The target was a DUF3859 domain-containing protein from Xanthocytophaga.

Target sequence: MNLYRRIKRLLLIEKEFTVALGEYGILDINLQSDDYVKIIDTTLLNGYRHEAKDKYDPAFLNNTDQIKAEIGTSFGISFYFLVNNSHREVDIEVTLRILHPEMTNPLTRMSATSQTDTFIYTTPYYQYMHVTFEHEYELVKGQWTFQVWKNSELVIEKIFEII

Starting minibinder sequence: MRYDYAARNFKRMVVIELEDGTRIFIFINDDDVQVKVMKDGRSYSLEADPSDIEKIISFLREVLE

This is the structural model for those sequences.
């Protein structure tokens, strides 16, 4: 039995952190809500992104990885970080990446296949990352991939199909 | 395209996974407790005062049936 327990323990090497997918699918997002702060970023196709103000908790309506290509559709994931065997608060740097089919903003002629952002969060935390289609040029059918990276390691990957 | 990010920190987070794949999250802060249940491809959520134990138990009983 000791050899079996050693093999099982080696395969289940206890990590310092737990990082895992929470929810995924269609979200109910009130685009006119002031629960988000707009952040200007000229490297993005539309020149901005949004971050939620304090204590905002968006709701998932439907757990699906099949997303209709329609203006106003909101979809994405949530995920969580916590420190194993501790209530210790630790600041964690994560890189969030979204890969998508090529799309081109007709006004700026800028093209993109991805977006990448890096954040520092204090554990334990629960995080949402989601996208809302706003313009016709964004309605490109194909595969979208949501990724979370920690220290150059891919720790979460969720794939959606835009149909 | 609108990219949105939201994060919420907690004093404690407890995650319980049942044998059938159901996951129960308990998020604890000084002033509130949030309970999420992910079961059969659906998510259920309750936000309650930490002292309202009956509300929390009633929610879990109804969802987990």

All structures were modeled rather than measured, so every effect on binding should be read as a prediction.

After R2I, the binder was predicted to hold the target far more loosely than its parent, the starting design. Arg2, in the binder's first strand, had hydrogen-bonded to the backbone of target Leu31 and lain against His50 and Glu134. Isoleucine, shorter and nonpolar, cannot make that side-chain bond, which may explain why no reliable bound structure emerged. The mutation was dropped.

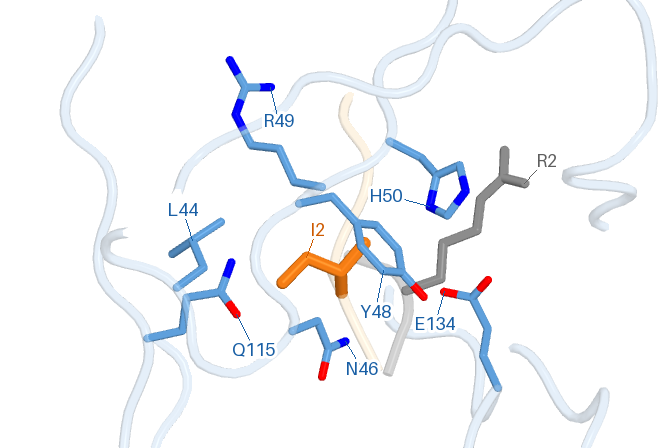
R2I near target His50 and Glu134, with the old side chain in gray, the new one in orange and target residues in blue. Throughout, dashed lines are the polar contacts of just the one model drawn; some don't hold up in repeat predictions, and the text doesn't count them.

R8E+K36F+S43L left the binder much weaker in the prediction, without a dependable pose. Binder Arg8 had rested against target Lys55, Lys36 in strand 4 had formed salt bridges with target Glu23 and Asp57, and Ser43 in strand 5 had hydrogen-bonded to Glu23. Placing greasy side chains against these acids was plausibly costly, though the mutations could not be judged separately.

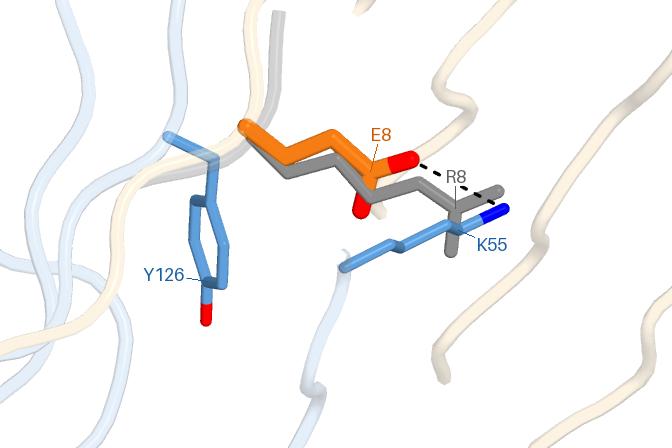
R8E with target Lys55 and Tyr126.

R2V+F10I+S43W strongly disfavored predicted binding, and the model could not place the binder with certainty. Valine removed the polar side chain at position 2, and tryptophan replaced the serine that had bonded to target Glu23. Binder Phe10, in a loop, had held target Pro124 through its backbone. The first step made position 2 a suspect, without clearing the others.

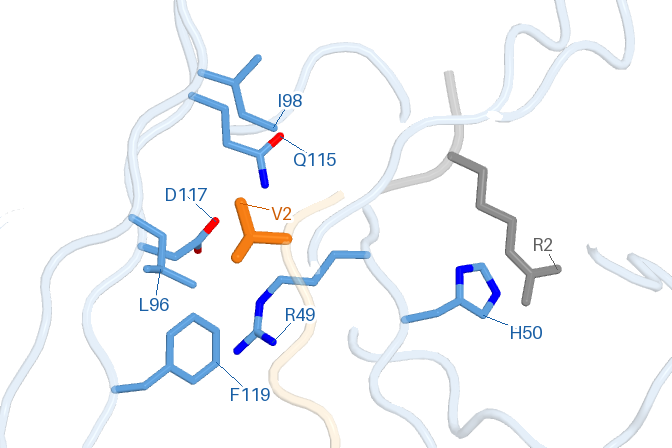
R2V, with the variant laid onto the earlier design's pose, near target Arg49, His50 and Gln115.

Given F27L, the binder was expected to bind the target better, and this variant became the parent. Position 27, in strand 3, touched target Tyr126 both before and after. The smaller, more flexible leucine may have fitted the ring more comfortably, but the contacts alone did not explain the gain.

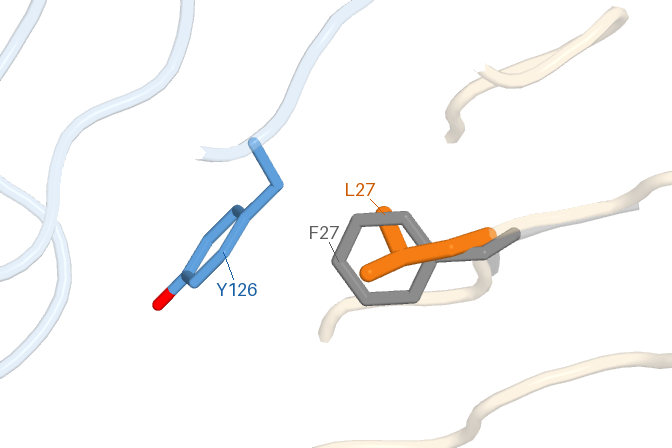
F27L beside target Tyr126.

After R2T+A6V+A7S, the modeled binder held on more loosely than the parent. Unlike isoleucine and valine at position 2, threonine allowed a defined pose, perhaps because its hydroxyl could hydrogen-bond near target His50 and Glu134. Further along strand 1, Val6 reached target Tyr56 and Ser7 stayed against Tyr121 and Gln127. However, the bond from position 2 to the target's Leu31 backbone vanished, as did the backbone pairing of binder Tyr3 with target His50. The parent was kept.

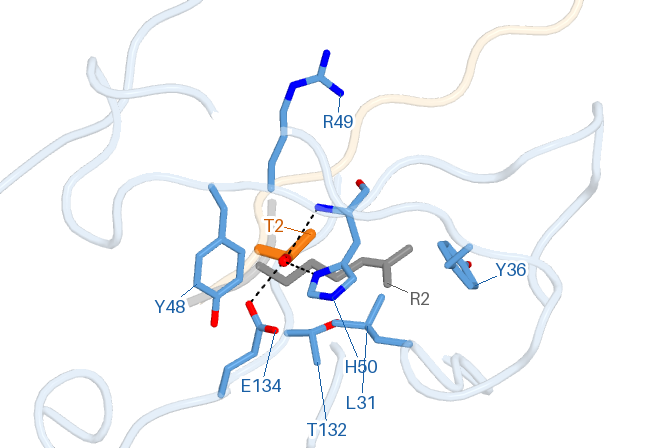
R2T among target Leu31, His50, Thr132 and Glu134.

M1Q+R12N+R42N made for a far weaker predicted binder. Gln1 still touched target Met103 and Trp144 but lacked the backbone hydrogen bonds that Met1 had made to Asn46, Glu134 and Glu138. Binder Arg2 shifted too, losing its backbone pairing with target Thr132. Asn12 in strand 2 only grazed target His87, while position 42 in strand 5 was peripheral either way. The disturbance thus appeared to center on the binder's N-terminus.

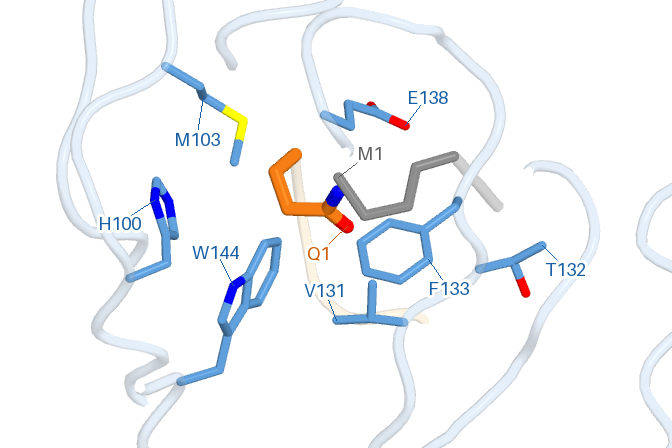
M1Q, with the old binder laid onto the new pose, near target Met103, Glu138 and Trp144.

S43D+S45P, both in strand 5, disfavored binding in the model. In the parent, Ser43 had hydrogen-bonded to target Glu23 and Asn63, and Ser45 to Asp57. Asp43 instead put a negative charge beside Glu23, Pro45 found no lasting partner, and binder Lys36 lost its salt bridge to Glu23. This acidic patch seemed to prefer hydrogen-bond donors.

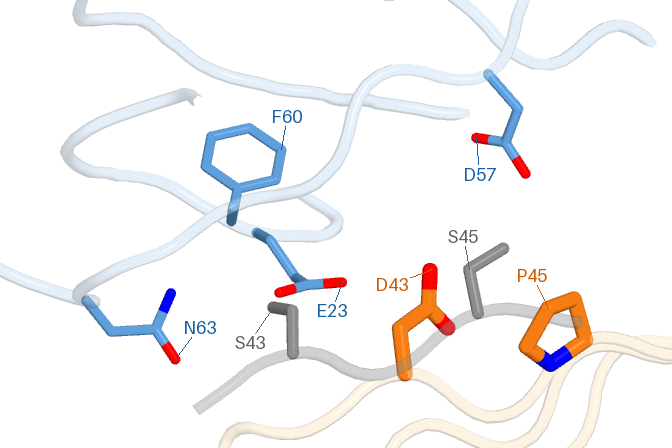
S43D+S45P with target Glu23, Asp57 and Asn63.

With Y5W, the binder was predicted to bind worse. Tyr5, midway along strand 1, had nestled against target Leu96, Phe119 and Met129 while hydrogen-bonding to Gln115 and Asp117. Tryptophan preserved the backbone pairing and reached target Ile98, but lost Leu96 and the bonds to Gln115 and Asp117. The site apparently suited a ring tipped with a hydroxyl, and Tyr5 stayed.

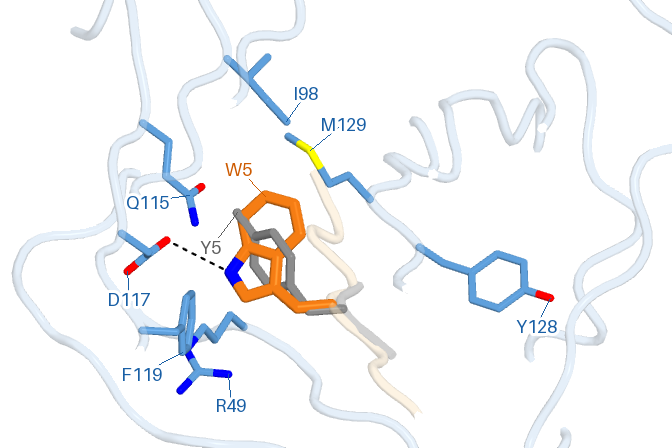
Y5W among target Ile98, Gln115, Asp117, Phe119 and Met129.

After D4E+N9G, the computed hold on the target was looser than the parent's. Glu4 kept the aspartate's contacts and added a hydrogen bond to target His130. At the end of strand 1, however, Asn9 had bonded to the target backbone from Thr122 to Pro124, and glycine merely brushed that region. Binder Tyr5 also lost its pairing with target His50. Glycine's flexibility and missing side chain may have loosened the strand.

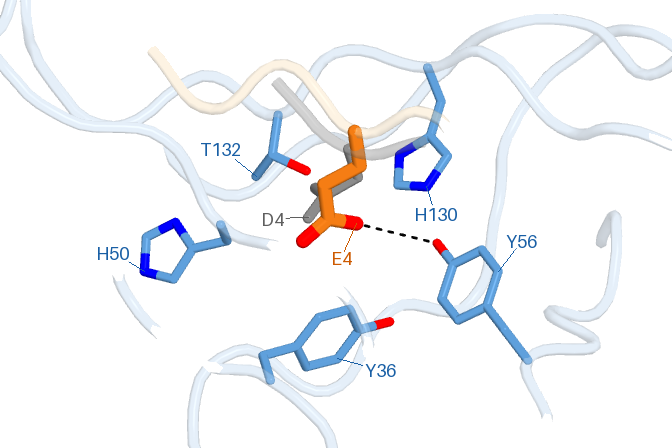
D4E near target Tyr36 and His130.

Y3Q+D4V left the binder stronger in the prediction and was carried forward. Gln3 retained the tyrosine's hydrogen bond to target Gln115 and its backbone pairing with His50, while giving up Ile98 and Val131. Val4 added target Tyr56 to the existing contacts with Tyr36 and His130. A nonpolar, strand-favoring residue plausibly suited these rings better than aspartate, although neither mutation was tested alone.

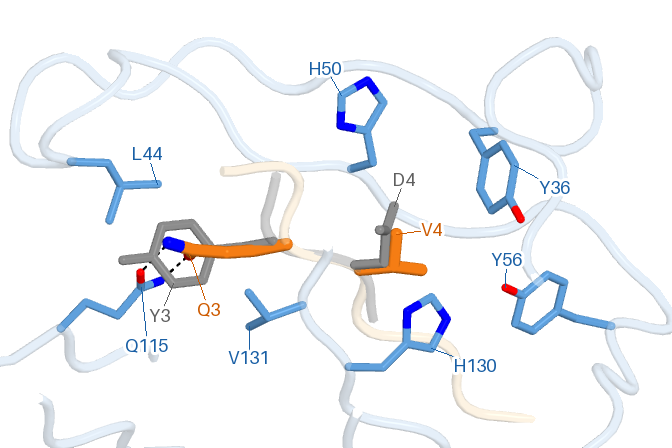
Y3Q+D4V with target Tyr36, Tyr56, Gln115 and His130.

M1Q by itself sharply disfavored predicted binding, leaving no trustworthy pose. The parent's Met1 had lain against target Met103, Val131 and Trp144, with its backbone bonded to Asn46 and Glu138. Glutamine, similar in length but polar, seemed a poor match here and could have accounted for the earlier loss with M1Q+R12N+R42N.

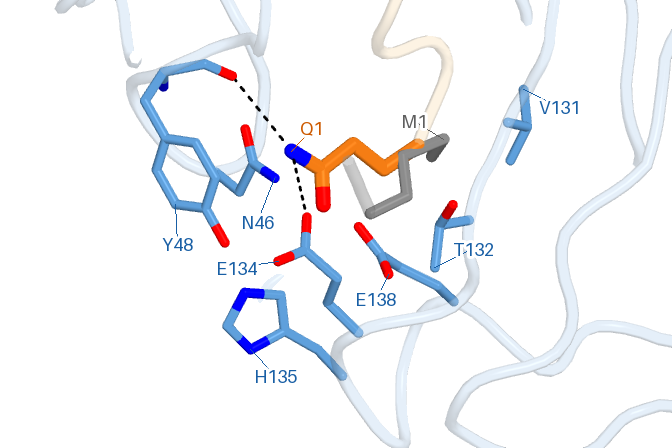
M1Q near target Asn46, Val131 and Glu138.

Given V4I+R8A+V15I, the binder was expected to bind far worse. Ile4 touched the same target rings as valine, and Ile15 in strand 2 remained against target Tyr80. Ala8 kept the backbone pairing with target Tyr126 but no longer reached Lys55, and binder Asn9 lost its packing against target Thr122. These modest changes did not explain so large a drop, and the parent was retained.

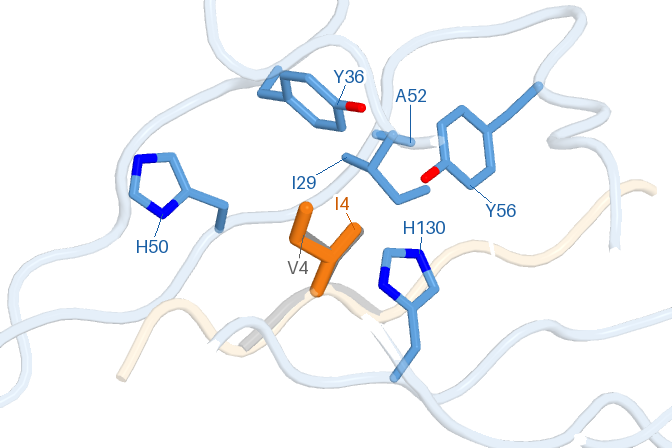
V4I among target Tyr36, Tyr56 and His130.

After Q3V+N9K, the binder was predicted to hold on more tightly, and it became the new parent. Val3 gave up the hydrogen bond to target Gln115 but restored the nonpolar contact with Ile98. Lys9 exchanged the asparagine's bonds to the target backbone for a salt bridge with Glu89, laying its long chain along Thr122, Thr123 and Pro124. Either exchange could have supplied the gain.

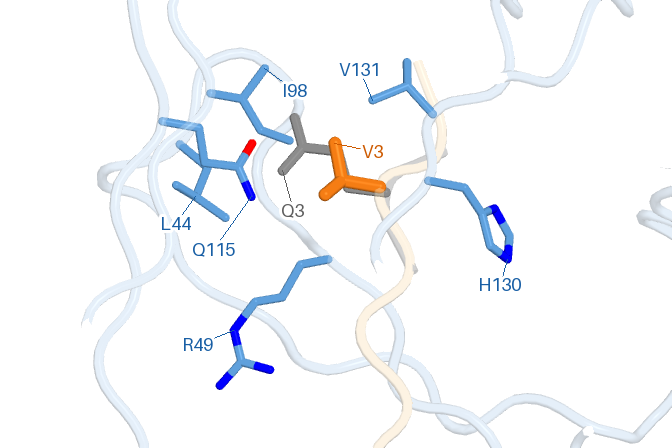
Q3V near target Ile98 and Gln115.

R12I left an about equally good binder in the model and was not adopted. Isoleucine leaned on target His87 as arginine had, suggesting that this strand 2 position did not need a charge. Binder Leu27 lost touch with target Tyr126 at no evident cost.

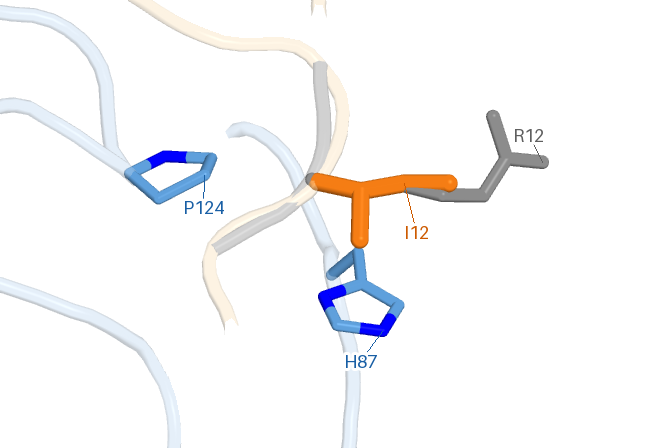
R12I beside target His87 and Pro124.

M1S+M13I+F25I favored predicted binding and was carried forward. Ser1 gave up target Val131 and Trp144 but kept the backbone bonds to Asn46 and Glu138. Methionine's bulk was therefore dispensable here, and glutamine's trouble may have lain in fitting a long polar side chain. Ile13 in strand 2 held target Leu82, Pro124 and Tyr125 while releasing Tyr80. Ile25 in strand 3 kept target Tyr80 and released Tyr126, and binder Arg23 gained a hydrogen bond to Tyr80. The isoleucines may have steadied the binder's sheet, but no single mutation could be credited.

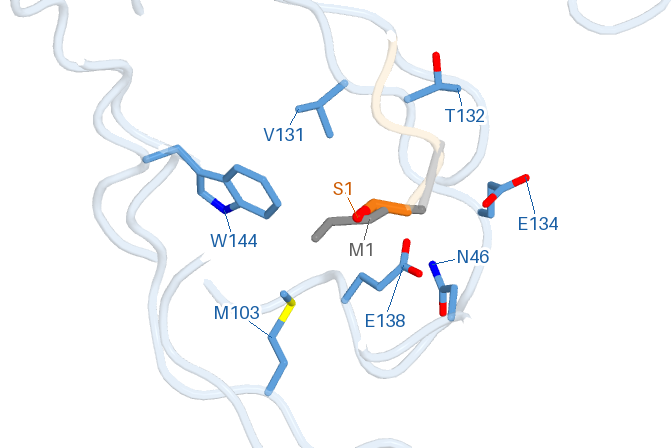
M1S near target Asn46, Glu138 and Trp144.

With S1M+A6P, the binder was expected to bind essentially no differently, so the parent stood. Met1 recovered target Val131 and Trp144, and Pro6 added a contact with His130 while still pairing with Tyr128. Meanwhile, binder Val3 lost target Ile98 and its backbone pairing with His50. Gains and losses in strand 1 may have canceled.

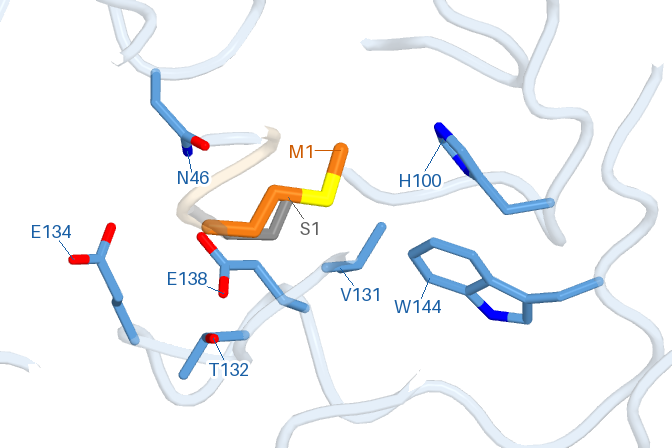
S1M near target Val131, Glu138 and Trp144.

After A7L+L27I, the predicted hold was about as tight as the parent's, and the mutations were not kept. Leu7 still met target Tyr121 and Tyr125 but no longer Gln127, while Ile27 touched Tyr126 as leucine had. Binder Tyr5 gained a hydrogen bond to target Gln115, whereas Lys9 lost its packing against Glu89, Thr122 and Thr123. Extra bulk at position 7 brought no evident advantage.

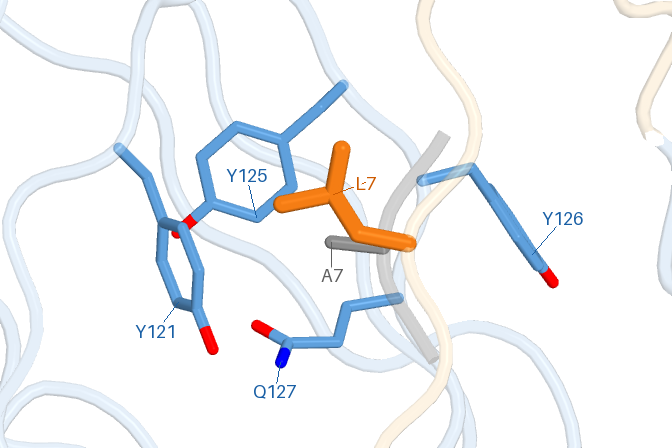
A7L among target Tyr121, Tyr125 and Gln127.

The best design overall carried M1S+Y3V+D4V+N9K+M13I+F25I+F27L. It had a confidently modeled interface and was predicted to bind far better than the starting design.

Final sequence: SRVVYAARKFKRIVVIELEDGTRIIILINDDDVQVKVMKDGRSYSLEADPSDIEKIISFLREVLE

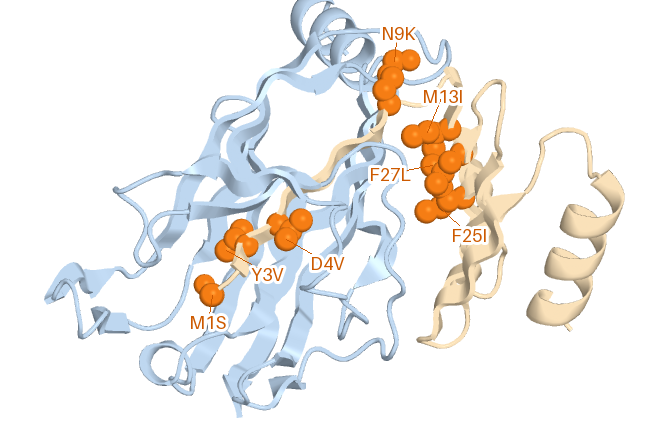
The final complex, with the target in pale blue, the binder in pale orange and the side chains that differ from the start as orange spheres.

For this target, the predictions favored a binder whose first strand paired by its backbone with target His50 and Ala52 on one side and Tyr126, Tyr128, His130 and Thr132 on the other. Along that strand, the clearest preferences were for arginine at position 2, reaching the target's Leu31 backbone, and tyrosine at position 5, combining nonpolar packing with a hydrogen bond to target Asp117. Valines at 3 and 4 suited target Ile98 and the rings of Tyr36 and His130, Arg8 lay against target Lys55, and Lys9 found target Glu89, though these choices were tested only in combinations. Position 1 accepted serine or methionine, with its backbone bonded to target Asn46 and Glu138.

Beyond that strand, the favored designs placed medium-sized aliphatic side chains at 13, 15, 25 and 27 against target Tyr80, Leu82, Tyr125 and Tyr126, and kept Lys36 and Ser43 facing the acidic patch of target Glu23 and Asp57. The predictions argued most directly against glutamine at 1, isoleucine at 2 and tryptophan at 5. Less directly, they warned against giving up Arg8, putting glycine at 9, or presenting greasy or acidic side chains to target Glu23.